Designing an antibody against tubulin-specific chaperone A

A glutamate on a helix, approached by both antibody chains at once, is the most distinctive residue of this site. It belongs to the target, tubulin-specific chaperone A from flowering plants (Mesangiospermae). The binder is an antibody Fv.

The target sequence, possibly one domain of the protein: MATLRNLKIKTSTCKRIVKELRSYEKEVEKEAAKTANMKENGADPYDLKQQENVLAESRMMVPDCHKRLETALADLKATLVL

The starting design: VH: EVQLVQSGAEVKKPGASVKVSCKASGYTFTDHMMHWVRQAPGQGLEWIGYIFAGKGMTTYRRKFQGRVTMTADTSTSTVYMELSSLRSEDTAVYYCARDGLGTYTREFAYWGQGTLVTVSS VL: DVQVTQSPSSLSASVGDRVTITCRSSQSLEDFFGIKRLSWYLHKPGKAPQLLIYEADIRESGVPDRFSGSGSGTDFTLTISSLQPEDFATYYCQQSRKYPLTFGQGTKVEIK

Modelled complex:
Amino acid sequence: MATLRNLKIKTSTCKRIVKELRSYEKEVEKEAAKTANMKENGADPYDLKQQENVLAESRMMVPDCHKRLETALADLKATLVL
Amino acid sequence: EVQLVQSGAEVKKPGASVKVSCKASGYTFTDHMMHWVRQAPGQGLEWIGYIFAGKGMTTYRRKFQGRVTMTADTSTSTVYMELSSLRSEDTAVYYCARDGLGTYTREFAYWGQGTLVTVSS
Amino acid sequence: DVQVTQSPSSLSASVGDRVTITCRSSQSLEDFFGIKRLSWYLHKPGKAPQLLIYEADIRESGVPDRFSGSGSGTDFTLTISSLQPEDFATYYCQQSRKYPLTFGQGTKVEIK
């Protein structure tokens, strides 16, 4: 049945995005820990600034992934209502 | 549509500074990073750094640290790259390029037309 | 820094030829999702670079299907299946896995 196949596809998309979100959250934790260690050890100011920017970029991926999940969930919900 | 329009060619003497502008349109300026890439005559492409105006972030390649300053004017959606203590090896075409096809990606789908900076005595 | 090295540095070819350019990275370009952070650009004198391929094998919108990318890990390939007159240019690979962002040395494709 075409509707059931569509539901499976859209559900799989949502599950993939949740996995990506969890992976981004883990990357943020890893980059935050690295940044803290660099501060504690008195790292070179240039290297610390670069790492702080990498951490900031990682943190930005979380809201982006949330938007993608919201879109995918709305699409799945629309399919269920049909 | 995304457009990046750069300022015109410049001729400078060694030791001077140059400030190249890049005016953006067709997207939300504060949502994206703006990168600078240059190409010296007979050479390949060289990444210089980026500015993320929406977050007040800059990153410069180490060889340019201390000589390059990137700034932005959000009211005009314009990025500036200033390079000081110019040398003849800084002669190049300088490009601005917007990051990614989406937010926070690091490939360049959109480029300015390039600005030739010539450093000669 | 992550280094990327292209080969060949230049090549001569005729219209209609299949052209293959390789890019080798000093480190894996796969991110934590397995996405291959390698892009290909076409660059002509007097023009801005043009993105052809991103994520190693995804064609940018508007790029003809004669351009294709492949590869994984540290080894990547750009293929032009049937070279056209407008394809004479210098081609660059670029890694976007880590800062500083780095480009290959370029491959100049010339008409024979």

Every structure and binding effect here is computed, not measured. H: and L: mark the binder's heavy and light chains, target residues have no prefix, and numbering is sequential along each chain. The glutamate is E57. Each variant is built on and compared with the template, the best design so far.

1. The binder bearing H:M33->P/H:K55->Y is predicted to perform like the template. In the template, H:M33 of CDR-H1 rests against E57, and H:K55 of CDR-H2 against M60. The variant cannot be placed reliably, so contacts do not explain the tolerance. Neither substitution is kept.

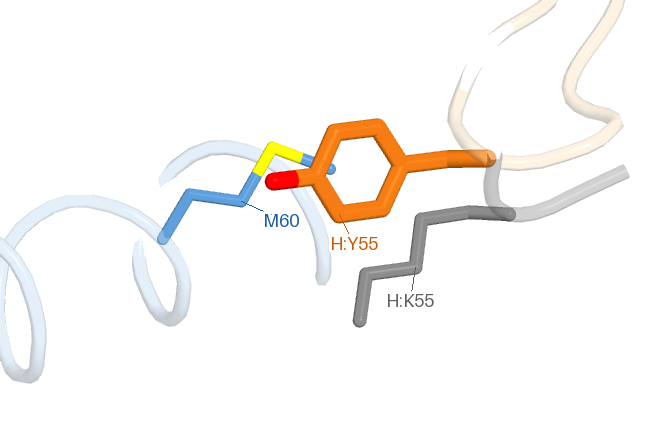
H:K55->Y beside M60, with the old side chain gray, the new one orange and the target's residue blue. Here and below, any dashes link polar atoms that lie close in one sampled model; a bond that most other predictions lack is treated as absent in the text.

2. The H:T59->A/L:F32->W variant's modelled binding parallels that of the template, which stays. Alanine in CDR-H2 gives up a hydrogen bond to N53, while the CDR-L1 tryptophan retains the packing against E27 but not S23. A new backbone hydrogen bond between H:Y60 and Q50 may offset these losses.

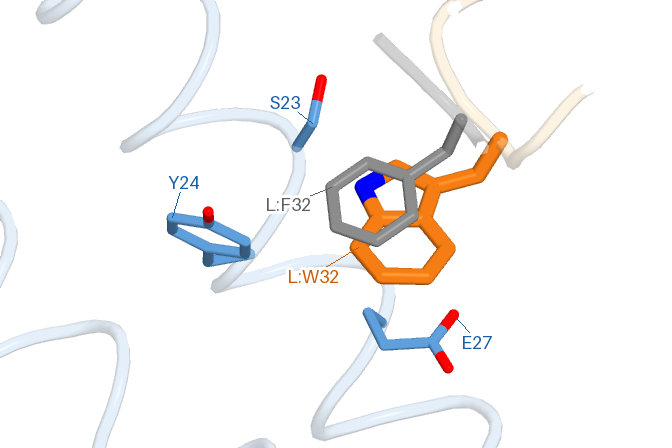
L:F32->W with target residues S23, Y24 and E27.

3. For H:T58->K/H:R106->N, the computed consequence is weaker binding, and the template stands. There, H:T58 hydrogen-bonds to K49 and N53, and H:R106 of CDR-H3 forms a salt bridge with E57. The variant has no trustworthy pose, but asparagine cannot supply that positive charge, and a lysine near K49 may be repelled.

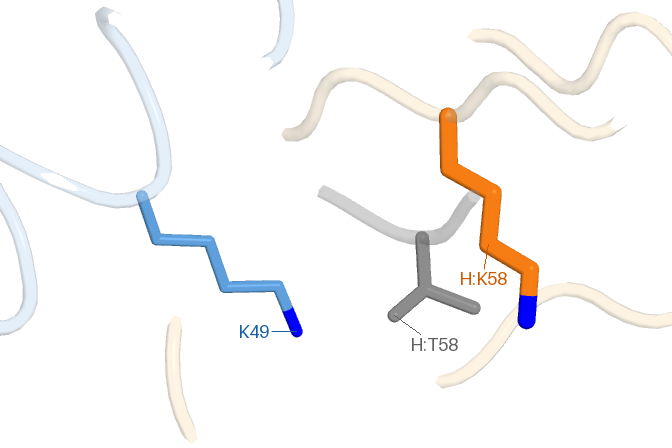
H:T58->K with target residue K49.

4. The H:Y50->N/L:F32->M variant is expected to bind about equally well, and is not carried forward. It replaces a CDR-H2 tyrosine that hydrogen-bonds to E57 and a ring lying against S23 and E27. Neither aromatic seems essential in this template, although the uncertain pose leaves open what the replacements do.

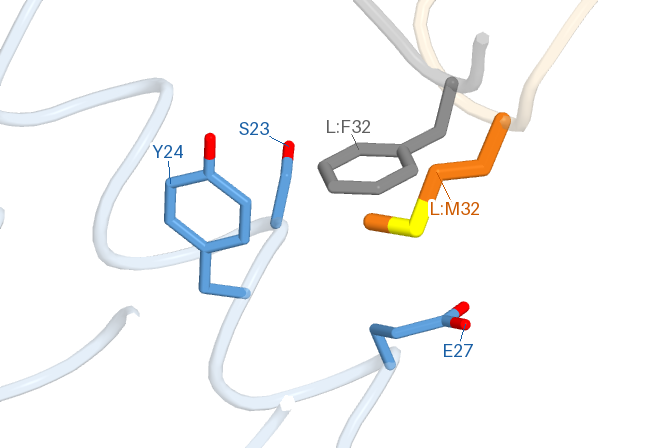
L:F32->M with target residues S23, Y24 and E27.

5. According to the prediction, the H:R106->Y/L:Y99->L variant binds worse than the template, which is retained. Both original residues engage E57, the arginine by a salt bridge and the CDR-L3 tyrosine by packing and a hydrogen bond. No dependable pose emerges, but removing that charge and that hydroxyl plausibly leaves the carboxylate short of partners.

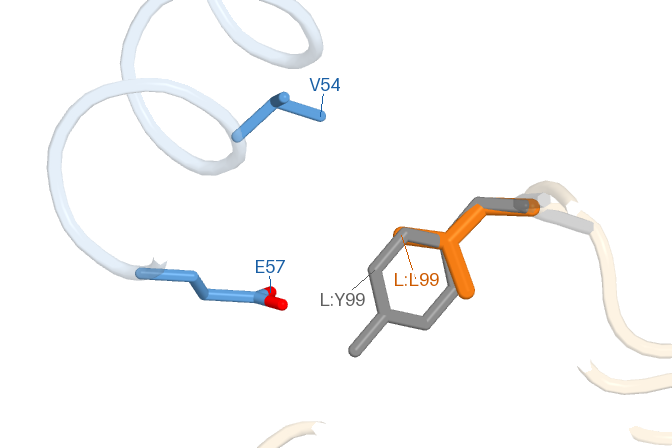
L:Y99->L with target residues V54 and E57, the variant laid onto the template's pose.

6. The binder bearing H:M33->Y/H:Y104->S is predicted to outperform the template by a wide margin, and replaces it. H:Y33 reaches M60 as well as E57. In CDR-H3, a tyrosine packed against M60 and M61 gives way to a serine that only grazes Y24 and M61. The pose shifts: H:T105 now packs against and hydrogen-bonds to E57, and H:G102 gains a backbone hydrogen bond to R68. The contacts of H:K55 with M60, H:R62 with D44 and L:F33 with Y24 are lost. Redistributing bulk may let CDR-H3 settle better, but neither substitution can be credited alone.

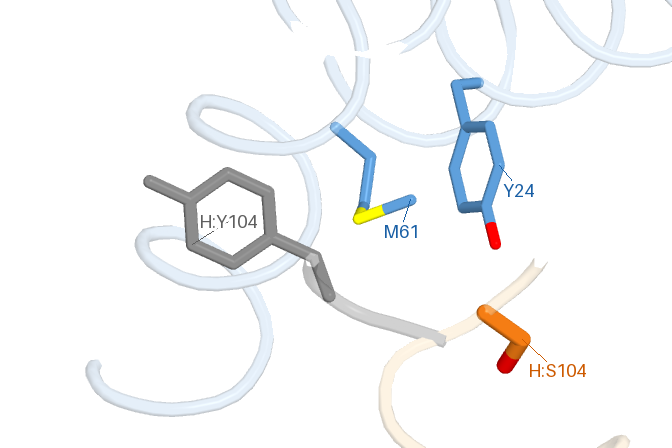
H:Y104->S with target residues Y24 and M61, the earlier binder laid onto the variant's pose.

7. The H:T58->H/L:F33->W variant's computed binding falls below the template's, so it is set aside. Histidine preserves the backbone hydrogen bond to N53, and tryptophan lies against R22 and S23 as phenylalanine does. These contacts do not explain the decline.

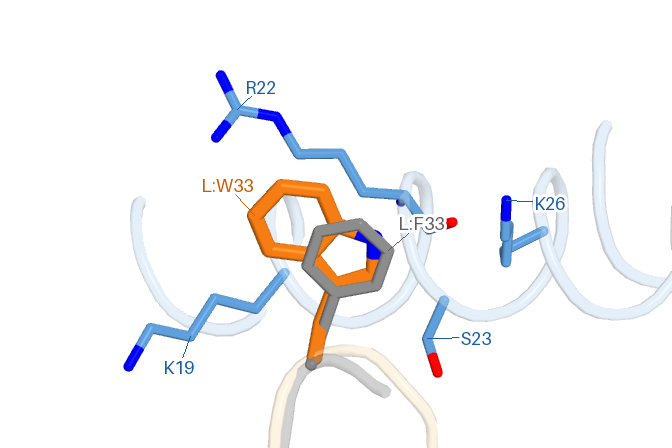
L:F33->W with target residues K19, R22, S23 and K26.

8. With H:T58->S/L:R97->V, predicted binding worsens sharply, and the template stays. Serine keeps the backbone bond to N53, while valine in CDR-L3 loses the arginine's faint contact with E27. Elsewhere, the hydrogen bonds of H:G102 to R68 and L:D31 to S23 disappear, as does L:F33 packing against R22, although H:K55 regains M60 and H:R62 regains D44. Losing a positive charge near E27 may unsettle the wider interface, but the two substitutions are not separated.

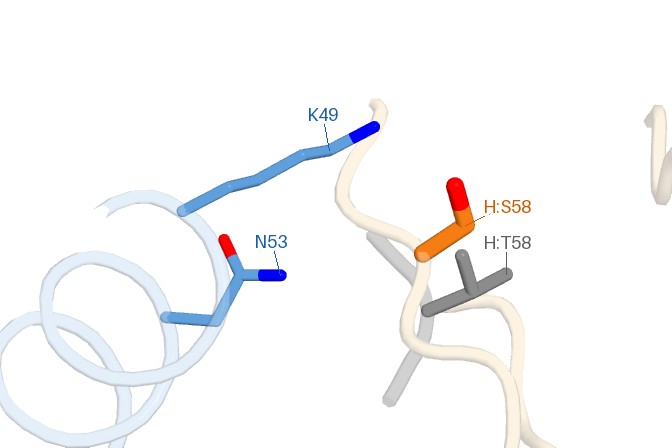
H:T58->S with target residues K49 and N53.

9. The H:Y33->F/L:F32->S variant is expected to bind better, and becomes the template. H:F33 still covers E57 and M60, so that packing needs no hydroxyl. L:F32, which lies against K26 and K30 in the shifted pose, yields to a serine that keeps K26 and hydrogen-bonds to E27. H:K55 also recovers M60, and H:R62 its salt bridge with D44. The gain could come from either chain.

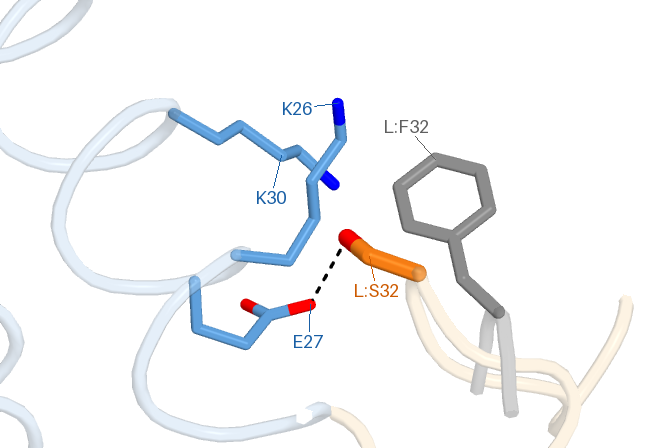
L:F32->S with target residues K26, E27 and K30.

10. According to the prediction, the H:G102->D/H:T103->H variant binds much like the template, and is not adopted. Aspartate retains the backbone hydrogen bond to R68. Threonine packs against E20 and C65 and has a backbone bond to Y24, whereas histidine merely brushes E20, Y24 and R68. A negative charge near R68 might compensate, although no salt bridge appears.

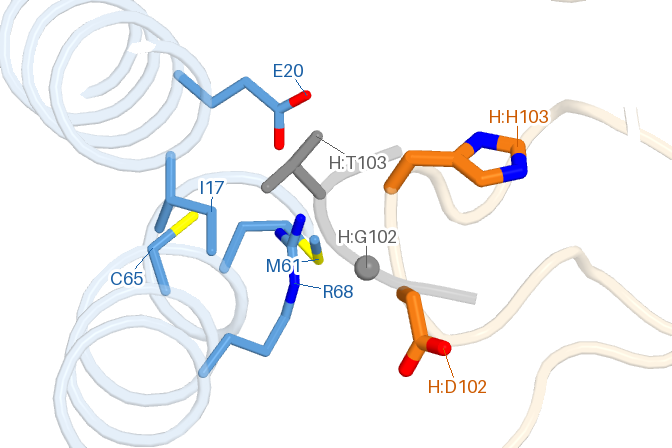
H:G102->D/H:T103->H with target residues I17, E20, M61, C65 and R68.

11. The binder bearing L:D31->A/L:S32->F outperforms the template in the prediction, and both substitutions are kept. Alanine surrenders a hydrogen bond to S23, but the returning phenylalanine makes a backbone bond there and spreads across S23, K26, E27 and K30. L:R37 gains a hydrogen bond to Y24, while L:E55 loses its salt bridge with R16. Since the ring's removal also accompanies a gain in variant 9, its value probably depends on context. Removing the aspartate near E27 may ease repulsion and help it settle.

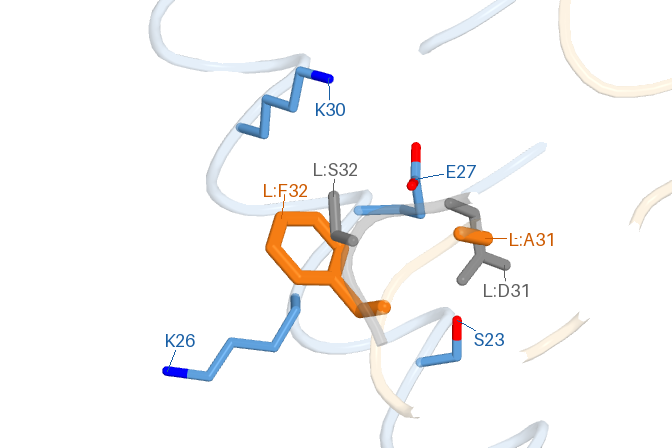
L:D31->A/L:S32->F with target residues S23, K26, E27 and K30.

12. The H:Y50->T/H:T103->S variant's modelled binding is weaker than that of the template, which remains. Threonine loses the tyrosine's glancing contact with N53, while serine turns a marginal contact with Y24 into a backbone hydrogen bond. H:K55 leaves M60, and the hydrogen bonds of H:T59 to N53 and H:R62 to Y46 vanish. The tyrosine may support its neighbors in this pose, although variant 4 tolerates its loss before the shift.

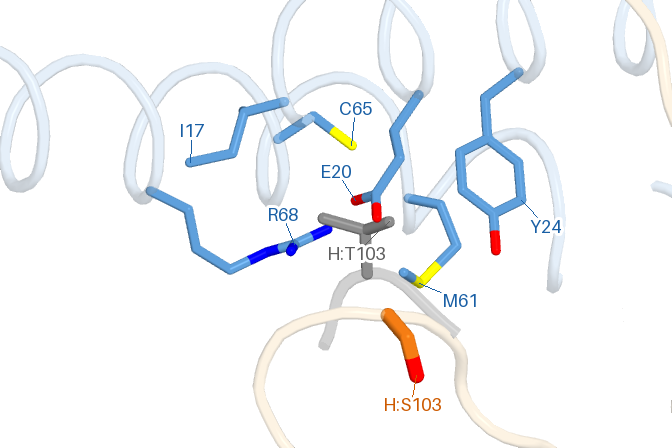
H:T103->S with target residues I17, E20, Y24, M61, C65 and R68.

13. For H:F33->R/H:G102->Q, computed binding worsens, and the pair is dropped. Arginine forms a salt bridge with E57 but gives up M60, and glutamine touches T13 in place of the backbone bond to R68. New contacts, including H:D31 with K67 and H:Y50 with E57, come with the loss of hydrogen bonds from H:T105 to E57 and L:R37 to Y24. Extra charge pairs apparently do not repay the disruption.

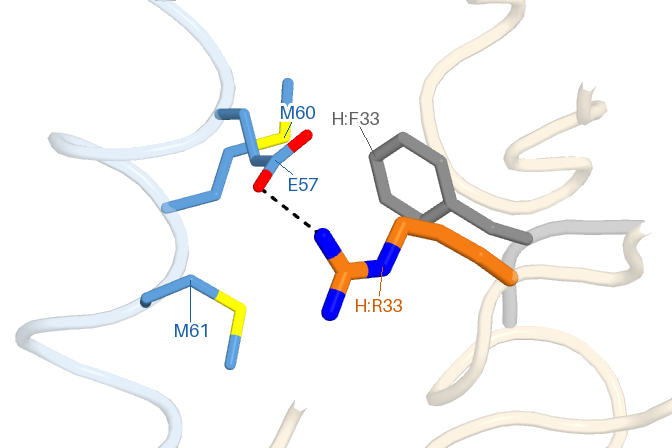
H:F33->R with target residues E57, M60 and M61.

14. The H:M57->F/L:I35->V variant is expected to bind worse, leaving the template unchanged. In CDR-H2, methionine lies along N53, A56 and M60, whereas phenylalanine reaches only N53. The H:K55, H:T59 and H:R62 contacts lost in variant 12 go again. Valine in CDR-L1 keeps K19 and E20 and adds S23, so a poor fit of the rigid ring is the likelier cause, though it is not isolated.

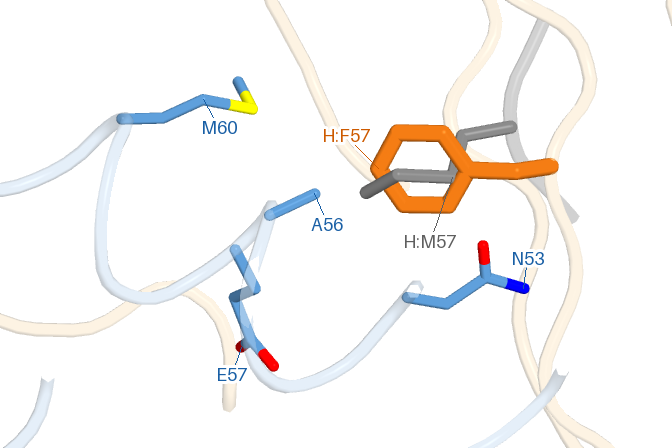
H:M57->F with target residues N53, A56, E57 and M60.

15. According to the prediction, the L:F33->K/L:E55->A variant binds about as well as the template, which is kept. Lysine maintains packing against R22 and S23 but not K26. Alanine in CDR-L2 makes no lasting contact, yet removes a negative charge close to E20. Lost packing and relieved repulsion may cancel.

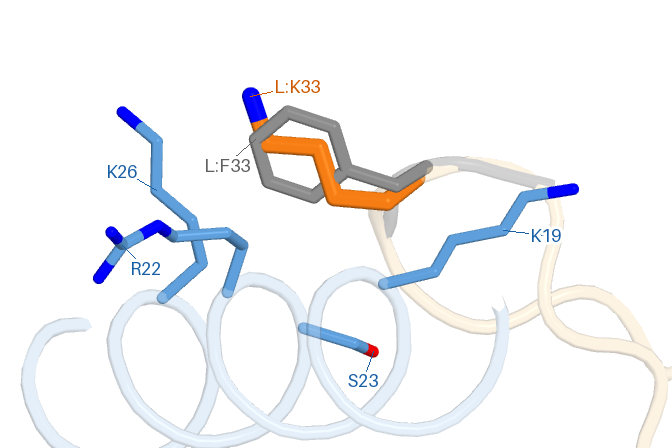
L:F33->K with target residues K19, R22, S23 and K26.

The best design overall is variant 11, which differs from the start by H:M33->F/H:Y104->S/L:D31->A. It is predicted to bind far better than the start, with a confidently modelled interface.

Its sequence: VH: EVQLVQSGAEVKKPGASVKVSCKASGYTFTDHFMHWVRQAPGQGLEWIGYIFAGKGMTTYRRKFQGRVTMTADTSTSTVYMELSSLRSEDTAVYYCARDGLGTSTREFAYWGQGTLVTVSS VL: DVQVTQSPSSLSASVGDRVTITCRSSQSLEAFFGIKRLSWYLHKPGKAPQLLIYEADIRESGVPDRFSGSGSGTDFTLTISSLQPEDFATYYCQQSRKYPLTFGQGTKVEIK

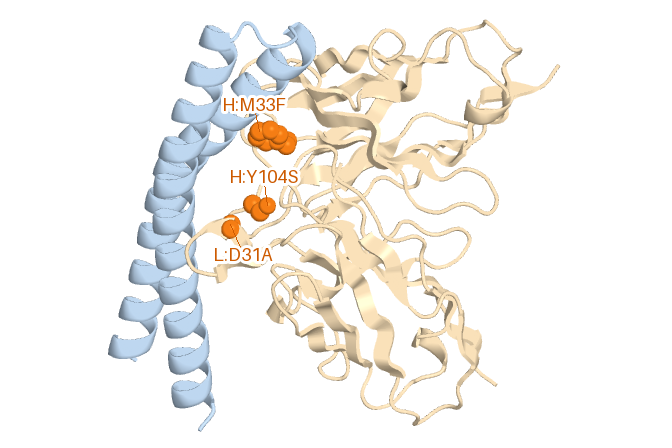
The final complex, with the target pale blue, the binder pale orange and side chains that differ from the start as orange spheres.

The predictions favor a binder that surrounds E57 with a positive charge at H:R106, hydrogen-bonding side chains at H:T105 and L:Y99, and a ring at H:F33 that also reaches M60, paired with a small residue at H:104. Nearby, H:F52 and flexible H:M57 cover M60, H:T58 and H:T59 hydrogen-bond to N53, and framework H:R62 engages Y46 and D47. H:G102 adds a backbone bond to R68. On the light chain, they favor a small, neutral L:A31 beside aromatic L:F32, with positive L:R97 facing E27.

The predictions disfavor variants that replace H:R106, H:T58 or L:R97, or that put arginine at H:33 or phenylalanine at H:57. Because the substitutions come in pairs, each preference at a single position remains an inference.